User: Which surface of the tetratricopeptide repeat protein does this minibinder cover?

Target: MNIPFEMGYTFDENLREEPLSLAEMKQGIVFLKEHLQEGSLYGKNCGLIGVYERIAGNLPESKYYLQEAIAYYTNLNNKEGLFVNKLRLAHTYHWEQNFHTANTLFTELQHMLPNVPTYKDFFYQHYGKSKLDEGDFHTALTYFQKALQIRLQKGNEELIHSTKLCIAYCMSRR

Starting binder: MSEKIKELLKKNPENMTDEEKDKYIEEVEEETANYTEEQLIEVAEALYKGFSDEFLSFFLKPFGLKPTAENVFIYLEGPGLA

Computed backbone of the complex, before any changes:
């Protein structure tokens, strides 16, 4: 879907997404909600709304739409959609500083990884970021290095750069 | 890969309006909405190999994604995985 608003972001000094334009991102979220309909794209679009609501700082709305996506993919027995949106939900709880819930979700996700190996580096990076914010520096660095190894093999420059920023940040903190 | 996706991959986007490009990628998203990880990788690679960077950037650029096979895969799953 082509969203006719600026949905891009940078990473702030704490490795969190910061909108290039919060006002335009909010307009893009409204656009997504207006185009949300029952059907084959419902789960995907709920998941997308959930991600941008988190980035825009609306954590309750993020959780709501991510739970909608999780329910959708659970009903379809779609393991990839379930994994991705549960990972996104863990990320939102991490931003909320609810590490107990985030870590429960990360444990569930870790057990799902053998069935969704393409998402390993996304899991490692999300988990690393959450552990860093929780104060577990050694775990964070370990998982960022695991993510970097996979991303170097894949060759995606944007993802490699993102993980290198995480490592540099982790090294600067100790 | 479905026969519908194979037909979509044969289309020539050179003469498409922006509205037609939106409809095209929406059809691809709808047809692939419940594909497995392996099936989505296959579709993303086919889109990447079969279409210009300019066409792929029409959908990827709003999300800050360069036209690569993995970024087409990320798009089909949903942008913002990071």
């Amino acid at each position: 879907m082509n969203i006719p608003f600026e949905m891009g972001y940078t990473f702030d000094e704490n490795l969190r997404e910061e909108p290039l334009s919060l006002a335009e991102m909010k307009q893009g979220i409204v656009f997504l909600k207006e185009h949300l309909q029952e059907g084959s794209l419902y789960g995907k679009n709920c998941g997308l709304i959930g991600v941008y609501e988190r980035i825009a700082g609306n954590l309750p709305e993020s959780k709501y739409y991510l739970q909608e996506a999780i329910a959708y993919y659970t009903n379809l027995n779609n393991k990839e959609g379930l994994f991705v949106n549960k990972l996104r939900l863990a990320h939102t709880y991490h931003w909320e500083q609810n590490f107990h819930t985030a870590n429960t979700l990360f444990t569930e996700l870790q057990h799902m990884l053998p069935n969704v190996p393409t998402y390993k580096d996304f899991f490692y990076q999300h988990y690393g970021k959450s552990k860093l914010d929780e104060g577990d520096f050694h775990t964070a660095l370990t998982y960022f290095q695991k993510a970097l190894q996979i991303r170097l093999q894949k060759g995606n420059e944007e993802l490699i750069h993102s993980t290198k920023l995480c490592i540099a940040y982790c090294m600067s903190r100790r | 890969m479905s026969e519908k996706i194979k037909e979509l991959l044969k289309k020539n986007p050179e003469n498409m309006t922006d509205e037609e490009k939106d409809k095209y990628i929406e059809e691809v998203e709808e047809e692939t909405a419940n594909y497995t990880e392996e099936q989505l990788i296959e579709v993303a690679e086919a889109l990447y190999k079969g279409f210009s960077d300019e066409f792929l950037s029409f959908f990827l650029k709003p999300f800050g994604l360069k036209p690569t096979a993995e970024n087409v895969f990320i798009y089909l799953e949903g942008p913002g995985l990071a």

Reply: It covers the target's N-terminal segment and a run of helices, where Leu41, Leu48, Tyr119 and Phe122 offer nonpolar surface among charged residues such as Lys44, Glu80 and Arg88. All structures and binding changes here are computed, not measured. Each candidate is built on and compared with the reference, the best design so far.

User: Binder Glu37 hydrogen-bonds to target Thr118 and sits against Glu80, while binder Glu70 forms a salt bridge with target Lys154, near Asp121. Does p.Glu37Tyr/p.Glu70Asn improve binding?

Reply: Yes, predicted binding improves, and this becomes the reference. Tyr37 lies against target Thr118, Tyr119 and Phe122, and Asn70 hydrogen-bonds to target Asn156. Aromatic packing and less repulsion between acids probably outweigh the lost salt bridge, though neither replacement can be credited alone.

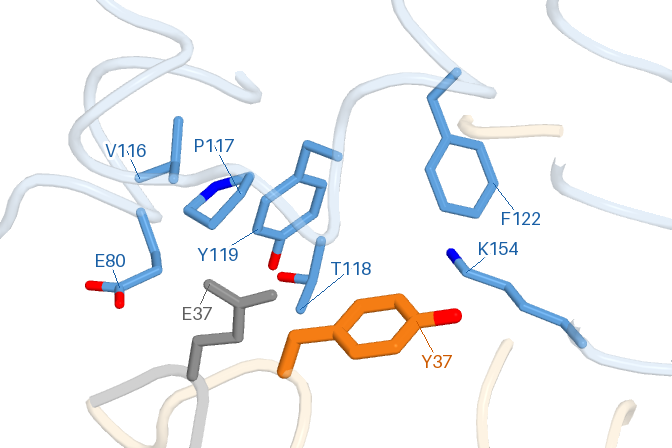
p.Glu37Tyr, with the old side chain gray, the new one orange, and target residues including Glu80, Thr118, Tyr119 and Phe122 blue. Each close-up shows one of several predicted models, with close polar atoms joined by dashes; only those that persist from model to model count as bonds in the text.

User: Binder Ile25 grazes target Met1, and the backbone of loop residue Gly78 hydrogen-bonds to target Arg88. Does p.Ile25Arg/p.Gly78Leu leave affinity intact?

Reply: No, predicted affinity drops sharply, and no reliable bound arrangement emerges. Added charge or a stiffer loop could be responsible.

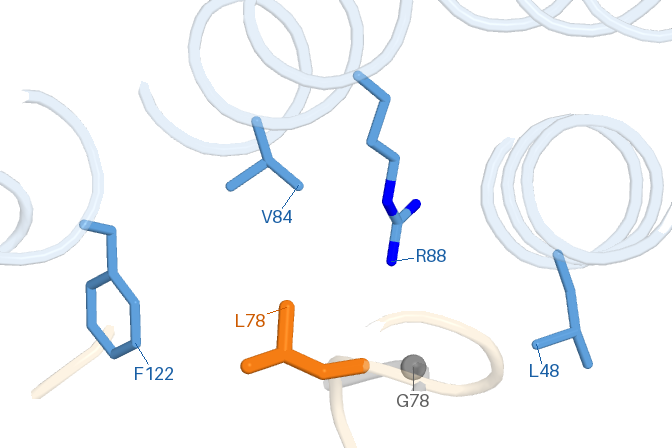
p.Gly78Leu, overlaid on the reference pose, with target Leu48, Val84, Arg88 and Phe122.

User: Leu40, in the binder's third helix, makes no lasting target contact. Any binding penalty from p.Leu40Gln?

Reply: Yes, a large predicted penalty, with the binder's placement left uncertain. Interface contacts do not explain it.

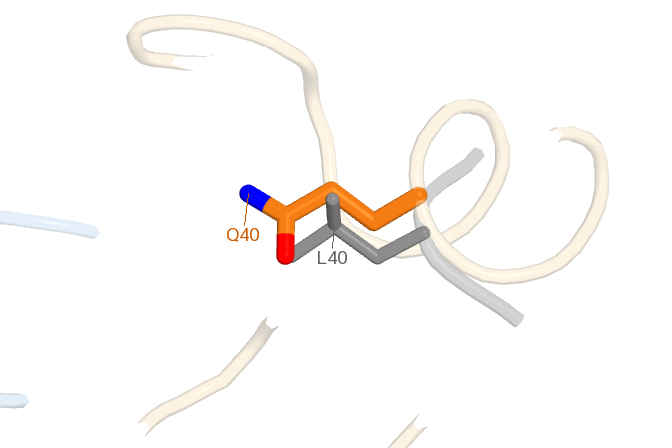
p.Leu40Gln, with no target residue close enough to draw.

User: Binder Asp22 and Ile25 brush target Asn2 and Met1, Glu30 rests on target Leu41, and Asn34 hydrogen-bonds to target Asn78. Does p.Asp22Phe/p.Ile25Thr/p.Glu30Asn/p.Asn34Glu confer improved recognition?

Reply: No, modelled recognition worsens greatly. With several changes and no dependable structure, the cause stays unassigned.

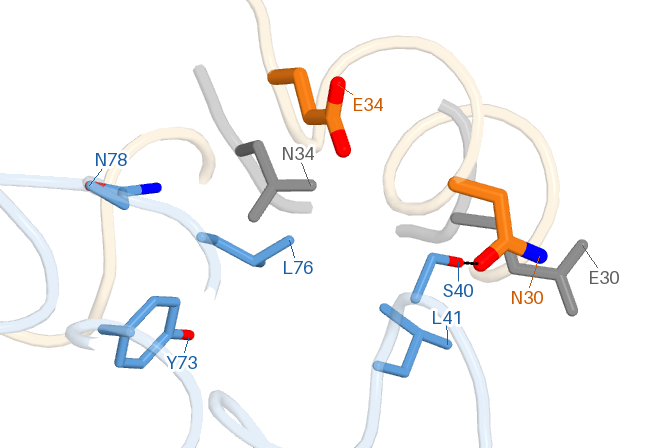
p.Asn34Glu/p.Glu30Asn with target Ser40, Leu41 and Asn78.

User: Binder Glu29 forms a salt bridge with target Lys44, Thr36 meets target Glu80, Pro79 meets target Leu48, and Gly80 skims target Val51. Is it true that p.Glu29Ala/p.Thr36Ser/p.Pro79Glu/p.Gly80Pro would impair recognition?

Reply: True, severe impairment is predicted, with no convincing complex. Removing the salt bridge and moving a rigid proline along the tail are both plausible causes.

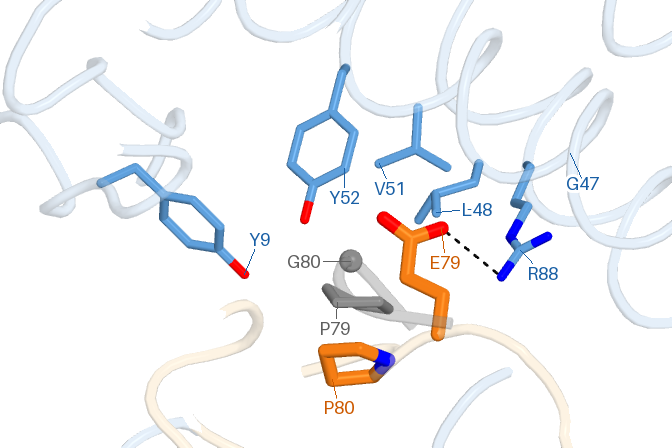
p.Pro79Glu/p.Gly80Pro with target Leu48, Val51, Tyr52 and Arg88.

User: Binder Tyr37 contacts target Thr118, Tyr119 and Phe122, and its neighbour Glu38 also meets Thr118. Does p.Tyr37Phe/p.Glu38His improve binding?

Reply: No, computed binding is far worse, and the docking is unreliable. Keeping an aromatic ring is apparently not enough here, but the lost hydroxyl cannot be separated from the new histidine.

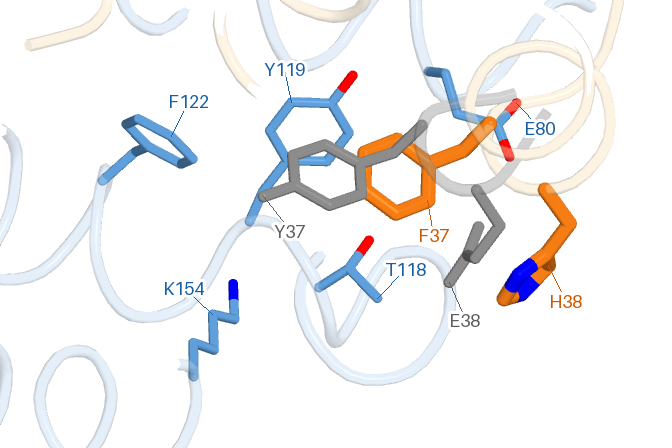
p.Tyr37Phe/p.Glu38His with target Thr118, Tyr119, Phe122 and Lys154.

User: Phe63, in the binder's fourth helix, nestles against target Ile3 and Tyr52. Does p.Phe63Val leave affinity intact?

Reply: No, expected affinity falls steeply, and no clear binding mode remains. Valine is hydrophobic too, but probably too short to fill the ring's place.

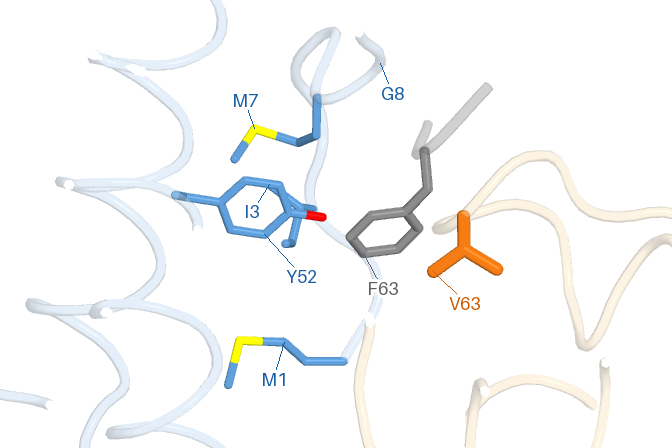
p.Phe63Val with target Ile3, Met7 and Tyr52.

User: Binder Glu30 and Ala33 touch target Leu41 and Ser40, Tyr37 covers the patch around target Tyr119, and Gly80 skims target Val51. Any penalty from p.Glu30Gly/p.Ala33Gln/p.Tyr37Gln/p.Gly80Arg?

Reply: Yes, a heavy one is predicted, without a trustworthy structure. Lost aromatic packing or a helix loosened by glycine might contribute.

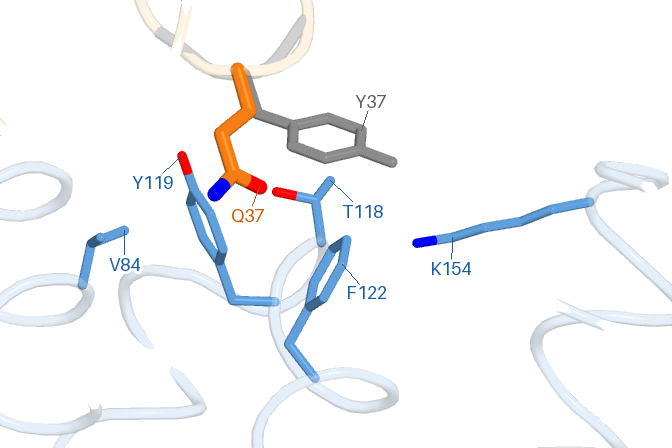
p.Tyr37Gln, overlaid on the reference pose, with target Thr118, Tyr119 and Phe122.

User: Glu29, in the binder's second helix, pairs with target Lys44, leans on Leu41 and hydrogen-bonds to the Met1 backbone. Does p.Glu29Ile confer improved recognition?

Reply: No, predicted recognition is much poorer, and the binder cannot be placed with confidence. Isoleucine, like the earlier alanine, supplies neither polar interaction, which suggests the carboxylate matters.

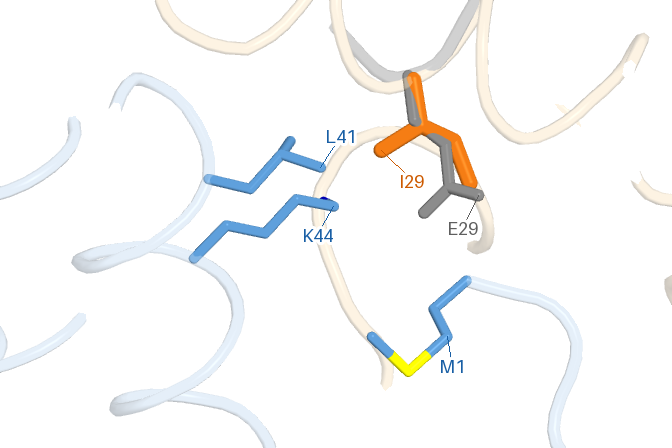
p.Glu29Ile with target Met1, Leu41 and Lys44.

User: Next door, binder Glu30 rests on target Leu41. Is it true that p.Glu30Lys would impair recognition?

Reply: True, modelled recognition is impaired. Lys30 still touches Leu41, and the binder's tail even gains contacts with target Tyr52 and His126, so contacts do not explain the decline. Positive charge may be unwelcome in the region of target Lys44.

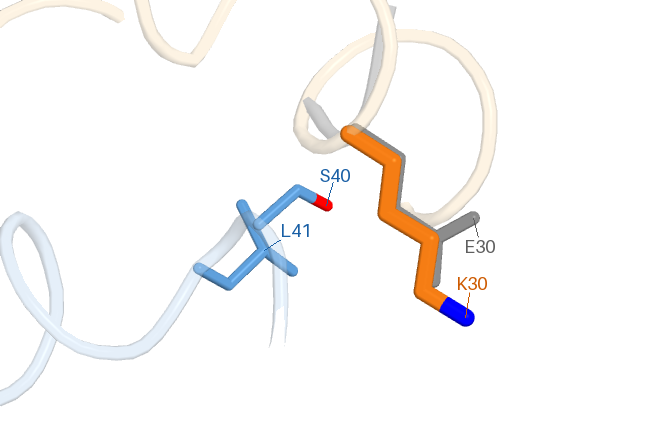
p.Glu30Lys with target Ser40 and Leu41.

User: Binder Asp22 brushes target Asn2, Leu40 has no steady partner, Glu77 lightly touches target Lys44, Val84, Arg88 and Tyr119, and Pro79 sits on target Leu48. Does p.Asp22Asn/p.Leu40Gln/p.Glu77Phe/p.Pro79Gln improve binding?

Reply: Yes, predicted binding improves greatly, making this the reference. Gln79 keeps the Leu48 contact, hydrogen-bonds to target Tyr52, and takes over from binder Gly78 the backbone bond to target Arg88. Asn22 and Gln40 hydrogen-bond to target Asn2 and Tyr119 respectively, while Phe77 makes only glancing contact. The added bonds may explain the gain, but the credit is joint. Since p.Leu40Gln alone is strongly unfavorable, its effect appears to depend on context.

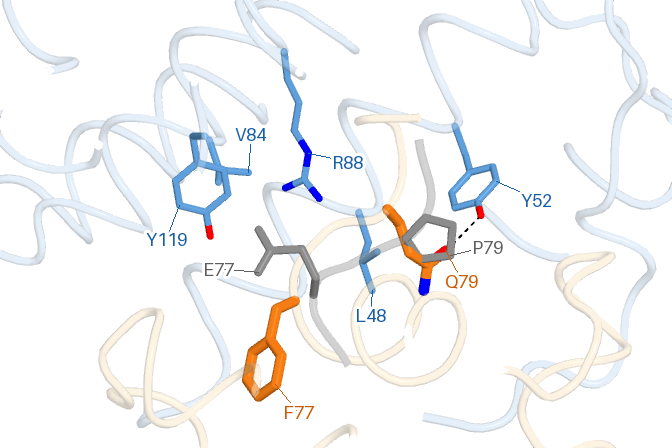
p.Pro79Gln/p.Glu77Phe with target Leu48, Tyr52, Val84 and Arg88.

User: Leu81, in the binder's tail, lies against target Val84, Tyr119 and Phe122. Does p.Leu81Asn leave affinity intact?

Reply: No, computed affinity drops sharply. Asn81 shifts to target Phe11 and Glu17, with a backbone bond to His126, and binder Gln79 loses target Leu48. A small amide probably suits the original hydrophobic patch poorly.

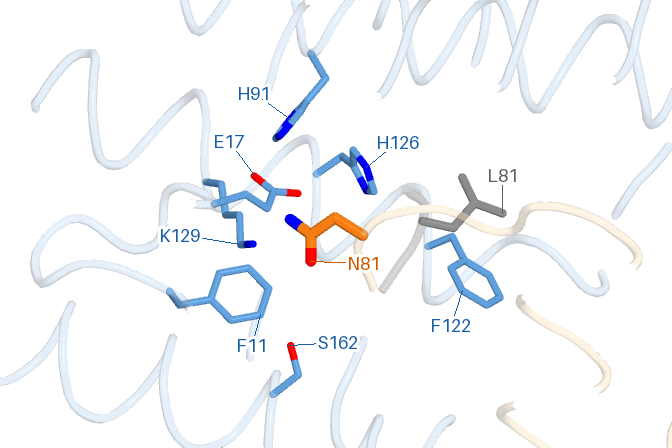
p.Leu81Asn with target Phe11, Glu17, Phe122 and His126.

User: Asn71, in the binder's fifth helix, hydrogen-bonds to target Glu158. Any penalty from p.Asn71Lys?

Reply: Yes, a large one is expected. Lysine touches Glu158 without forming a salt bridge, and binder Pro62 loses its backbone bonds to target Met7 and Gly8. The longer side chain may disturb the fit despite its complementary charge.

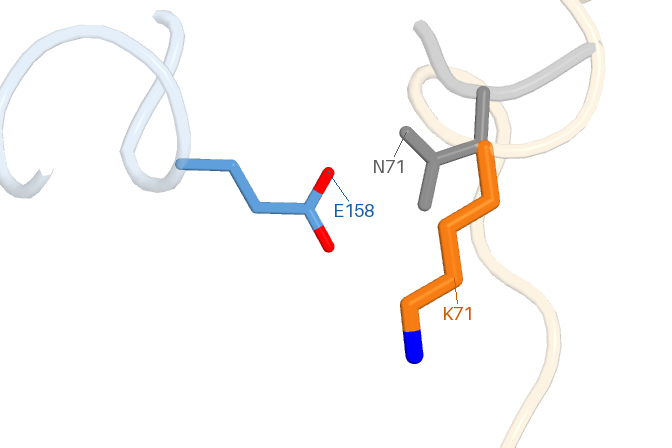
p.Asn71Lys with target Glu158.

User: The backbones of binder Leu76 and Gly80 hydrogen-bond to target Lys44 and His126 respectively. Does p.Leu76His/p.Gly80Ala confer improved recognition?

Reply: No, predicted recognition is far worse. Both bonds disappear, as does the contact of binder Gln79 with target Leu48. Side chains influence backbone shape, so either replacement might pull the tail out of position.

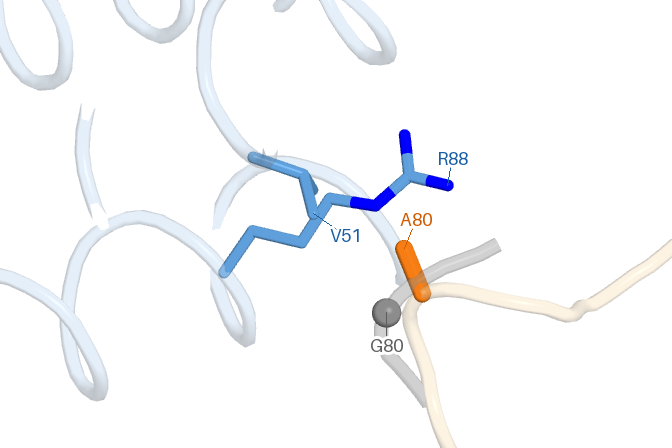
p.Gly80Ala with target Val51 and Arg88.

User: Binder Tyr75 hydrogen-bonds to the backbone of target Met1, and Leu81 covers target Val84, Tyr119 and Phe122. Is it true that p.Tyr75Gly/p.Leu81Phe would impair recognition?

Reply: True, the modelled impairment is large. Phe81 keeps those contacts and adds target Leu87 and His126, but the Met1 bond vanishes and binder Phe63 parts from target Ile3 and Met7. Removing Tyr75 is the likelier cause, although it is not isolated.

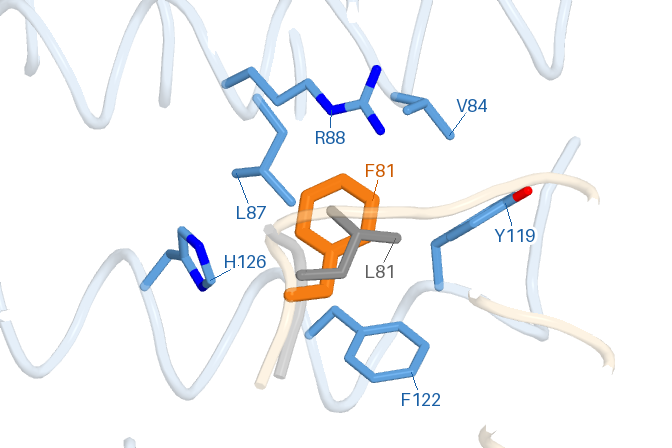
p.Leu81Phe with target Val84, Leu87, Tyr119, Phe122 and His126.

User: With binder Leu81 on that same patch, does p.Leu81Tyr improve binding?

Reply: Yes, predicted binding improves, and this becomes the reference. Tyr81 holds the patch, reaches target Leu159 and makes a backbone bond to target Arg151. Binder Tyr37 gains a hydrogen bond to target Lys154, while binder Gln40 loses its bond to target Tyr119. The ring probably covers this nonpolar surface more fully than leucine.

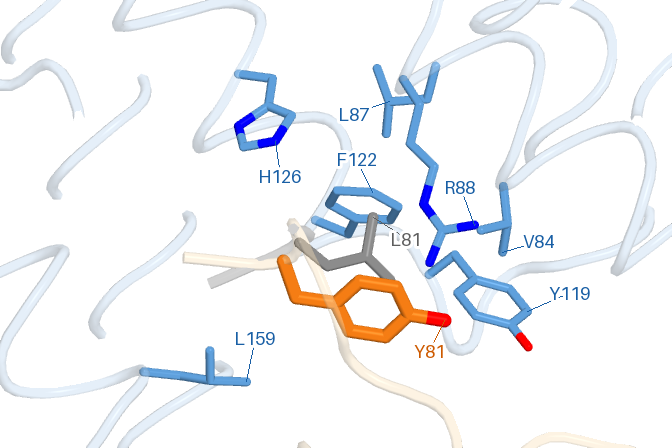
p.Leu81Tyr with target Val84, Tyr119, Phe122 and Leu159.

User: Ile25, in the binder's second helix, only grazes target Met1. Does p.Ile25Arg leave affinity intact?

Reply: No, predicted affinity falls steeply, leaving no reliable complex, as in the earlier candidate containing this replacement. So faint a contact does not explain it, though isoleucine may support the binder's own fold.

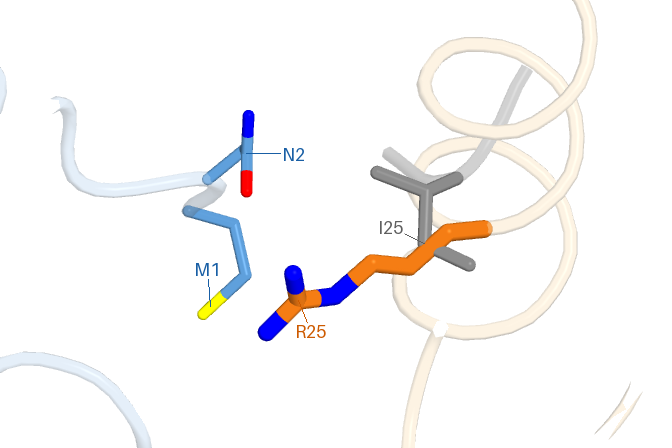
p.Ile25Arg with target Met1 and Asn2.

User: Which design is best overall?

Reply: It is the current reference, p.Asp22Asn/p.Glu37Tyr/p.Leu40Gln/p.Glu70Asn/p.Glu77Phe/p.Pro79Gln/p.Leu81Tyr. It is predicted to bind far better than the starting binder, with a confidently modelled interface.

Final binder: MSEKIKELLKKNPENMTDEEKNKYIEEVEEETANYTYEQQIEVAEALYKGFSDEFLSFFLKPFGLKPTANNVFIYLFGQGYA

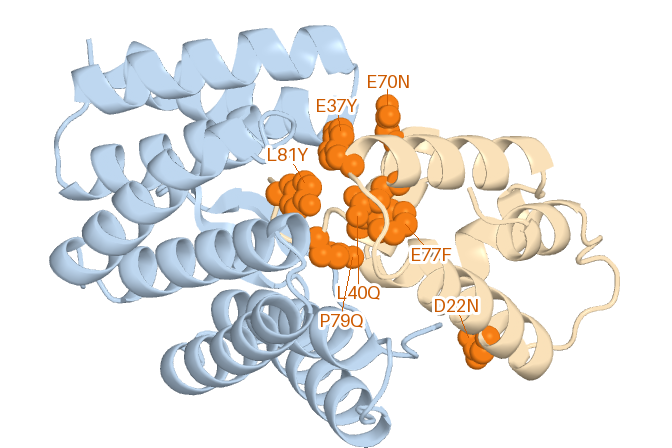
The final complex, with the target pale blue, the binder pale orange, and side chains that differ from the start as orange spheres.

User: What does this target want from a binder?

Reply: Near the target's N-terminus, the predictions favor an acid at binder position 29 for target Lys44, a large hydrophobic ring at 63 for target Ile3 and Tyr52, and probably tyrosine at 75 for the Met1 backbone. Around target Tyr119 they favor tyrosine at binder position 81, the only gain traced to a single replacement. Tyrosine at 37 and neutral amides at 22, 70 and 79 also carry the interface, though their support comes from combined changes.

The predictions disfavor shrinking binder Phe63, putting a small polar residue at 81, and adding positive charge at 25, 30 or 71. They also suggest keeping Gly78 and Gly80, in a tail that grips the target largely through its backbone: every candidate replacing either fares far worse, although each carries other changes too.